Side-chain edits in a minibinder against V-type ATP synthase subunit F

Target, subunit F from Bacillota: MAGKKGDLAIIGDRDSVLLAKAVGLAVFDETDPEKASRLIHRLAREEYKVIFLTEPLFAACGEAVAQYKSETFPAIIPIPDSHGTSGVAMANIKANVEKAIGADILFAEEK

Starting binder, 92 residues: SNEKKKKELENYSPGEAEEIEKTGREIMFLLTVFVELLLYVVKETGDLPKYLGYFIRLRALLKKVFESPVSEYAKIHKEVIEAVRDFVKEIR

Predicted starting complex, target first:
């Protein structure tokens, strides 16, 4: 039964992965792009559905990320690491919701 | 506002202010994970109504972060962890 073990993963810096471990993601403390790329391929073979990559790794692992762009699984999702600013994170949340749903259901003002 | 929160931090030592700011960044990181998982699941299932309750919970947490004094950040951090853990368990 494919995909039962380790459905949701994150690869990145220690501080980010430890936070994600607290909420139930499989965590991989890795910042070296070559090792992270091999890990992405391994997790794909293990049938992970979602792999979060911190933004520096997402940029640095371009070939590995590109390999799965048209695949249903894994979905490789870039995220800012836990060291960024709260204002940038809020703007990204607003933008992503508007882009995906076509409306800002989180922050829309009544007009 | 950011300006109101910066003024609040002036009441703290530099070390305490740094820890409060770190807690705020951790809250926003976890909320980013939350929203990205929500958007992924809605895209894959096509079923926004099923997950509206989680978007409402996300909105409530975001408003709490922006409207609460920074002295509440430790409590909010715990609440965000619980919300994201609940959703991760739901979709695993």
């Amino acid at each position: 039964m494919a995909g039962k073990k380790g459905d949701l993963a994150i690869i990145g810096d220690r501080d980010s992965v430890l936070l994600a471990k607290a909420v139930g993601l499989a965590v991989f403390d890795e910042t070296d792009p070559e090792k992270a790329s091999r890990l992405i391929h391994r997790l794909a073979r293990e049938e992970y559905k979602v792999i979060f990559l911190t933004e520096p790794l997402f940029a640095a692992c371009g070939e590995a990320v590109a390999q799965y762009k048209s695949e249903t699984f894994p979905a490789i999702i870039p995220i800012p690491d836990s060291h960024g600013t709260s204002g940038v994170a809020m703007a990204n949340i607003k933008a992503n919701v508007e882009k995906a749903i076509g409306a800002d259901i989180l922050f829309a003002e009544e007009k | 506002s950011n300006e109101k929160k910066k003024k609040e931090l002036e009441n703290y030592s530099p070390g305490e202010a740094e820890e409060i700011e770190k807690t705020g960044r951790e809250i926003m990181f976890l909320l980013t994970v939350f929203v990205e998982l929500l958007l992924y699941v809605v895209k894959e299932t096509g079923d926004l109504p099923k997950y509206l309750g989680y978007f409402i919970r996300l909105r409530a947490l975001l408003k709490k972060v922006f409207e609460s004094p920074v002295s509440e950040y430790a409590k909010i951090h715990k609440e965000v962890i619980e919300a994201v853990r609940d959703f991760v368990k739901e979709i695993r």

The site is largely hydrophobic. Binder helix 2 lies across target strand residues Phe52, Ile77 and Ile79, helix 3 meets target Met90, Ile93 and Ile101, and helix 4 sits by target Leu8 and Val23. Nothing here is measured in a lab: structures and outcomes alike are computed predictions. Each trial edits the running best, initially the starting binder, and is compared with it.

Q: Is Val35Leu worth synthesizing for tighter binding?

A: No, it is predicted to bind far worse. Val35, on binder helix 2, touches target Ile93, and the variant has no reliable placement. Leucine may fit poorly in this particular design.

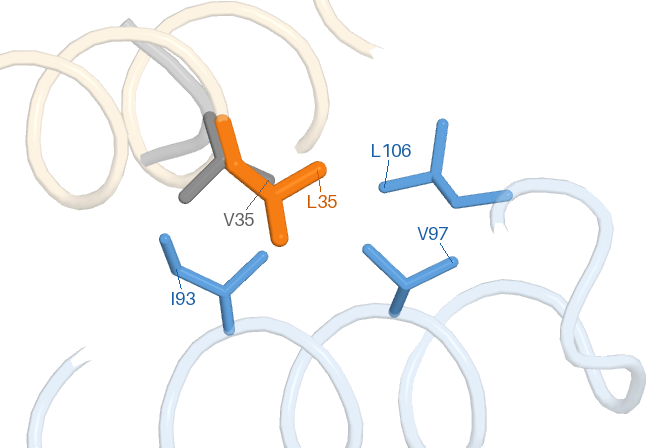
Val35Leu overlaid on the earlier pose, with the old side chain gray, the new one orange, and target Ile93, Val97 and Leu106 blue. Only one of the repeated predictions is pictured each time, with dashes for its possible hydrogen bonds; the text goes by what most predictions agree on, which may be fewer bonds.

Q: Could you tell me whether Arg92Pro improves affinity?

A: No, predicted affinity drops sharply. Arg92, the binder's last residue, hydrogen-bonds to the backbone of target Gly24. Proline cannot donate that bond and constrains the chain, either of which might explain why no convincing complex emerges.

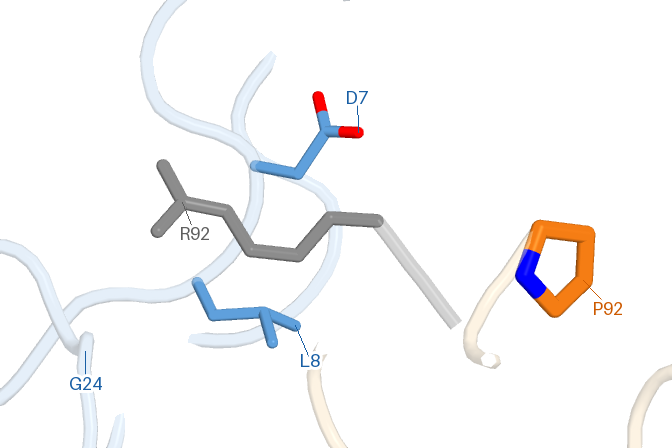
Arg92Pro overlaid on the earlier pose, near target Asp7, Leu8 and Gly24.

Q: How would Leu39Trp change the interaction?

A: It is expected to weaken it greatly. Leu39, on binder helix 2, nestles among target Asn96, Val97, Ala100 and Ile101. The variant's placement is uncertain, perhaps because tryptophan is too bulky there.

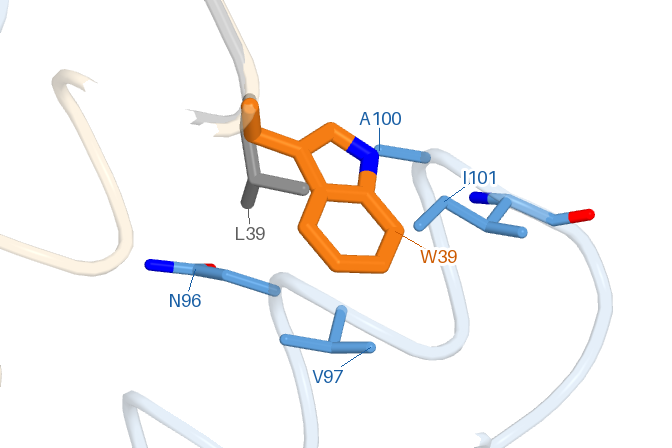
Leu39Trp overlaid on the earlier pose, near target Asn96, Val97, Ala100 and Ile101.

Q: Is binding worse or better with Glu36Arg/Arg92Gln?

A: Far worse, by prediction. Glu36, on binder helix 2, lies against target Phe52 and Ile77 and hydrogen-bonds to target Asn96, while binder Arg92 bonds to target Gly24. The variant has no dependable pose, and neither edit can be blamed alone.

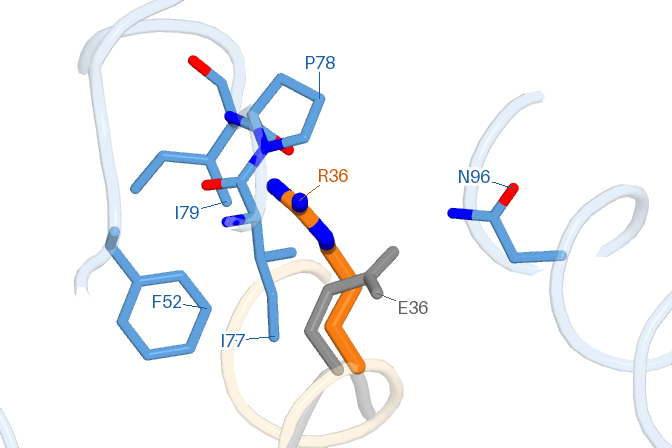
Glu36Arg overlaid on the earlier pose, near target Phe52, Ile77 and Asn96.

Q: Is Leu37Arg deleterious to binding?

A: Yes, the predicted harm is large. Leu37, on binder helix 2, rests on target Leu8 and Phe52. The variant cannot be placed with confidence, plausibly because burying a charge on this oily patch is costly.

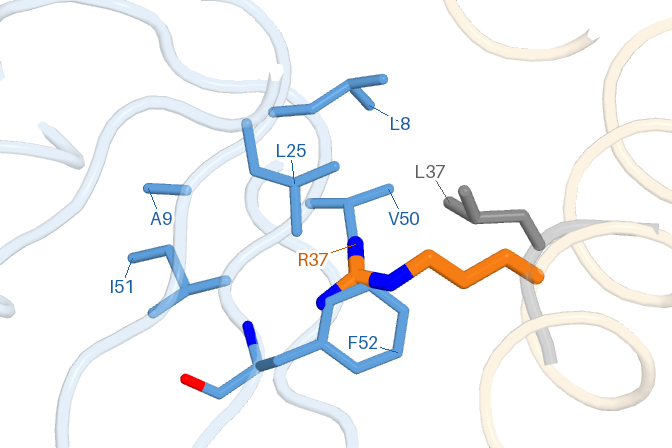
Leu37Arg overlaid on the earlier pose, near target Leu8, Val50 and Phe52.

Q: If I want tighter binding, should I make Leu31Ile?

A: No, modelled binding is much worse. Leu31, on binder helix 2, only grazes target Ile93, so its contacts do not explain why the variant lacks a clear pose.

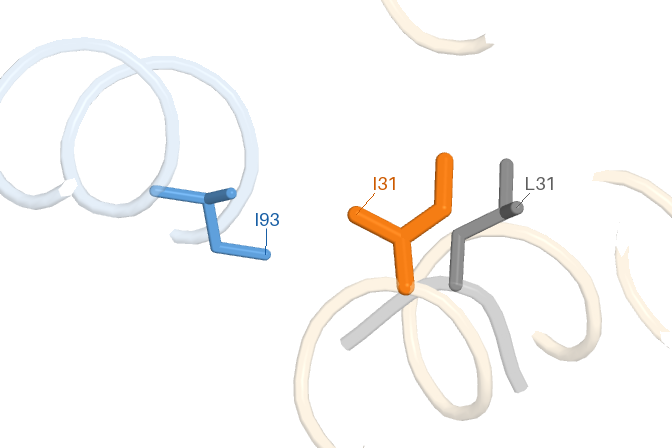
Leu31Ile beside target Ile93.

Q: Does Phe29Met improve affinity?

A: No, computed affinity falls steeply. Phe29, on binder helix 2, is surrounded by target Ile10, Ser16, Leu19, Ile79, Asp81 and Ser82. Slender, flexible methionine probably cannot fill the ring's space, and the complex becomes uncertain.

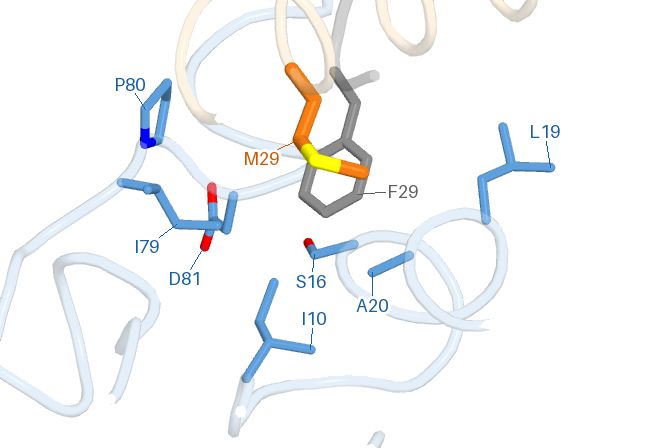
Phe29Met among target Ile10, Ser16, Leu19 and Ile79.

Q: What would Glu36Lys do to the interaction?

A: It is predicted to strengthen it greatly, and the variant becomes the running best. Binder residue 36 gives up target Phe52 and Asn96, keeps Ile77, and gains Ile79 and a hydrogen bond to the Pro78 backbone. Lysine likely suits this strand because its hydrocarbon stem covers the isoleucines while its amine donates to a carbonyl, as a carboxylate cannot. Elsewhere, binder Tyr40 gains target Ile77, while contacts with target Gly84 and Val97 lapse.

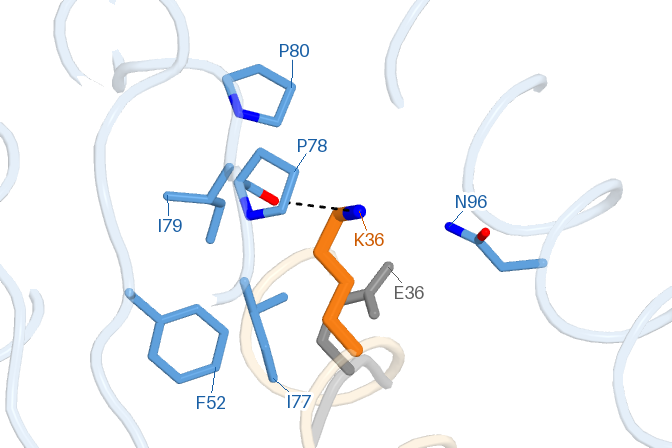
Glu36Lys with target Phe52, Ile77, Pro78, Ile79 and Asn96.

Q: Does Val33Leu make binding worse or better?

A: Better, in the prediction, and the edit is carried forward. Both side chains reach from binder helix 2 to target Phe52 and Ile79, so the larger leucine may simply fill the same hydrophobic space more snugly.

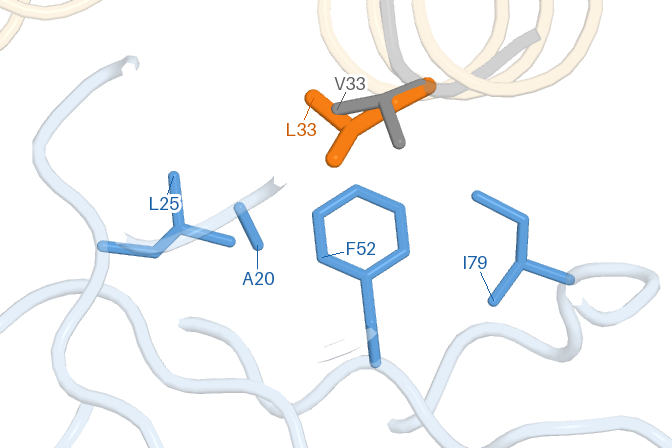
Val33Leu with target Phe52 and Ile79.

Q: Is His77Lys harmful to binding?

A: No, it is predicted to be neutral, and is not kept. On binder helix 4, either residue merely brushes target Leu19. A new contact between binder Ile81 and target Val23 brings no evident benefit.

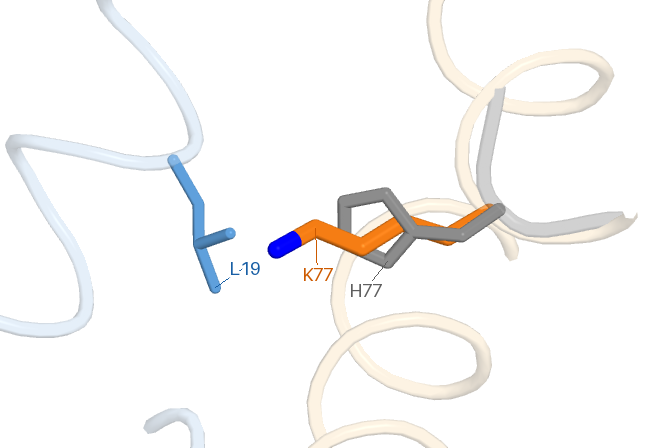
His77Lys beside target Leu19.

Q: Is Phe66Glu/Arg92Gln worth making for tighter binding?

A: Likely yes: predicted binding improves, and both edits join the running best. Phe66, on binder helix 3, has no consistent partner at this stage, whereas Glu66 touches target Met90 and forms a salt bridge with target Lys94. Binder Arg92 by now only skims the target, while Gln92 settles against target Leu8. Binder Val35 and Leu52 also gain target Asn96 and Ile101, respectively. The charge pair is a plausible cause, but this trial does not separate the edits.

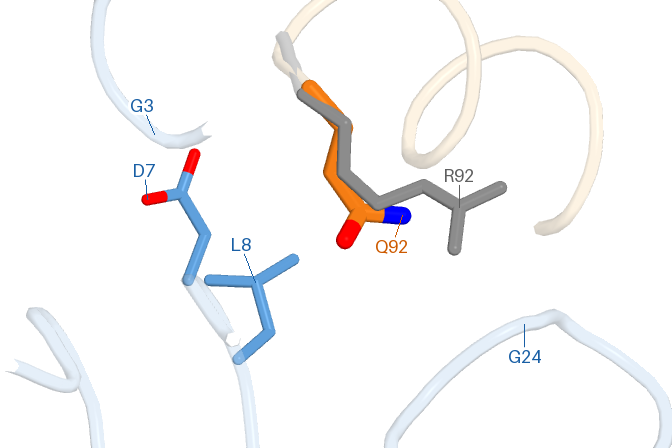
Arg92Gln with target Gly3, Asp7, Leu8 and Gly24.

Q: Could you say whether Leu39Glu raises affinity?

A: No, expected affinity holds steady, so leucine stays. Binder residue 39 trades packing against target Asn96 and Ala100 for a salt bridge with target Lys99, and the two effects may roughly cancel.

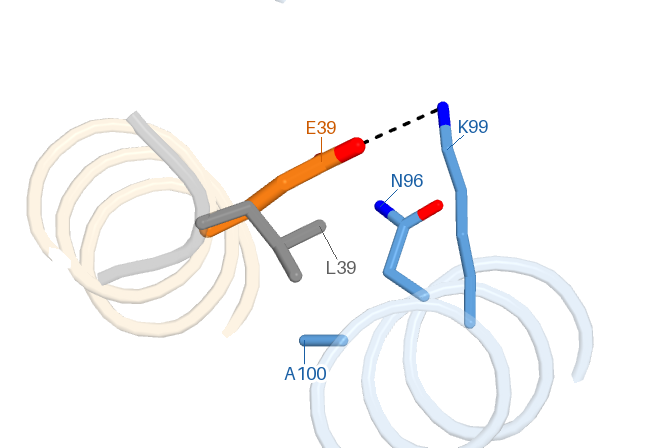
Leu39Glu with target Asn96, Lys99 and Ala100.

Q: How would Glu66Leu alter the interaction?

A: It would weaken it greatly, as modelled, so glutamate stays. Leucine loses both target Met90 and the bridge to target Lys94, and binder Leu52 parts from target Ile101. Since phenylalanine also lacked a stable contact just before its replacement, charge pairing probably matters more here than hydrophobic bulk.

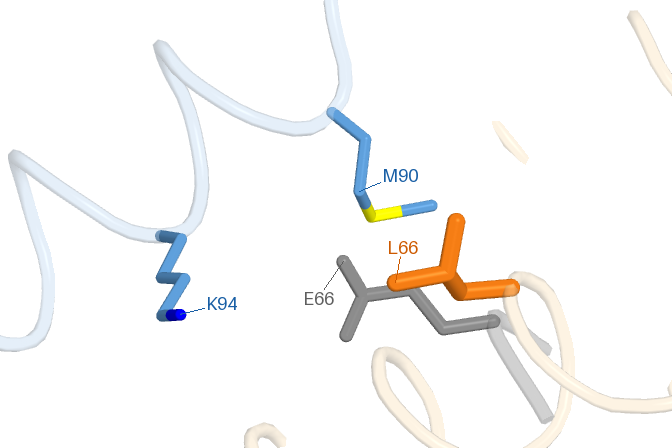
Glu66Leu with target Met90 and Lys94.

Q: Is binding worse or better with Val35Phe?

A: Neither; predicted binding is about unchanged, and valine remains. Phenylalanine keeps target Ile93 and Asn96 and adds Val97, but contacts elsewhere are both made and lost, with binder Met28 leaving target Ala89. Size alone therefore seems not to explain Val35Leu, which was tried in a different, perhaps less forgiving, design.

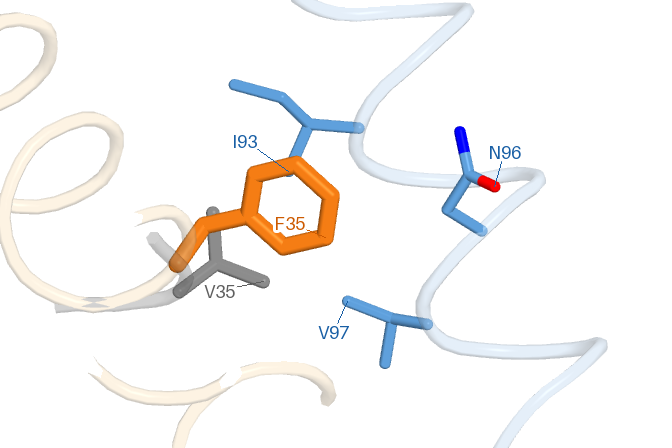
Val35Phe with target Ile93, Asn96 and Val97.

Q: Is Leu48Phe/Leu62Phe deleterious to binding?

A: Yes, computed binding is worse, and both leucines stay. On binder helix 3, residue 48 moves from target Ile101 to Asp104, while residue 62 keeps target Met90 and Ile93 but loses Phe107. Binder Met28 also loses target Ser86 and Ala89. The rings may disturb how the helices meet, though neither edit is tested alone.

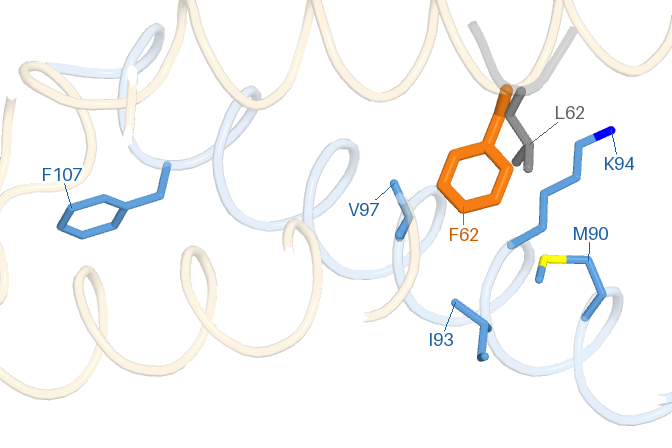
Leu62Phe with target Met90, Ile93 and Phe107.

Q: Is Gln92Lys worth synthesizing for tighter binding?

A: Probably not; predicted binding looks unchanged, and glutamine stays. Lysine exchanges contact with target Leu8 for a hydrogen bond to the target's Gly24 backbone, while binder Arg59 loses target Leu106. The two arrangements appear comparable.

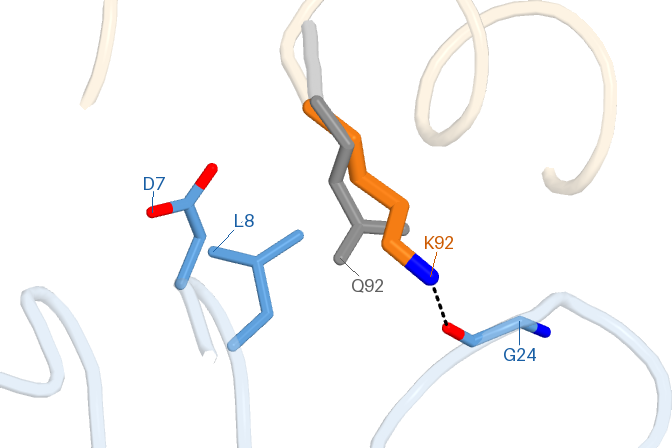
Gln92Lys with target Asp7, Leu8 and Gly24.

The overall best design carries Val33Leu/Glu36Lys/Phe66Glu/Arg92Gln. Its interface is modelled with confidence, and it is predicted to bind far better than the start.

Final binder: SNEKKKKELENYSPGEAEEIEKTGREIMFLLTLFVKLLLYVVKETGDLPKYLGYFIRLRALLKKVEESPVSEYAKIHKEVIEAVRDFVKEIQ

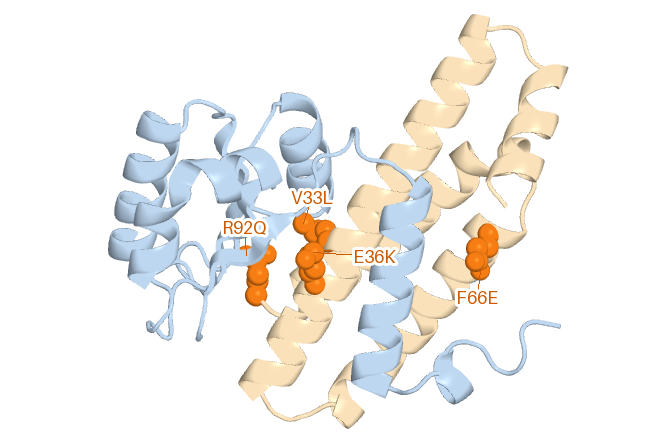
The final complex, with the target pale blue, the binder pale orange and the side chains that differ from the start as orange spheres.

Against this target, the predictions favor a hydrophobic face on binder helix 2: an aromatic ring at 29, and leucines at 33 and 37 against target Phe52. They also favor two well-placed charges on the binder, Lys36 reaching the backbone of target Pro78 and Glu66 pairing with target Lys94. Binder positions 48 and 62 are best left as leucine.

Other binder positions look more tolerant in the improved designs: 35 takes valine or phenylalanine, 39 leucine or glutamate, 77 histidine or lysine, and 92 glutamine or lysine. The predictions argue against leucine at 66 and paired phenylalanines at 48 and 62. At least in the starting design, they also disfavor methionine at 29, isoleucine at 31, leucine at 35, arginine at 37, tryptophan at 39, proline at 92 and the Glu36Arg/Arg92Gln pair.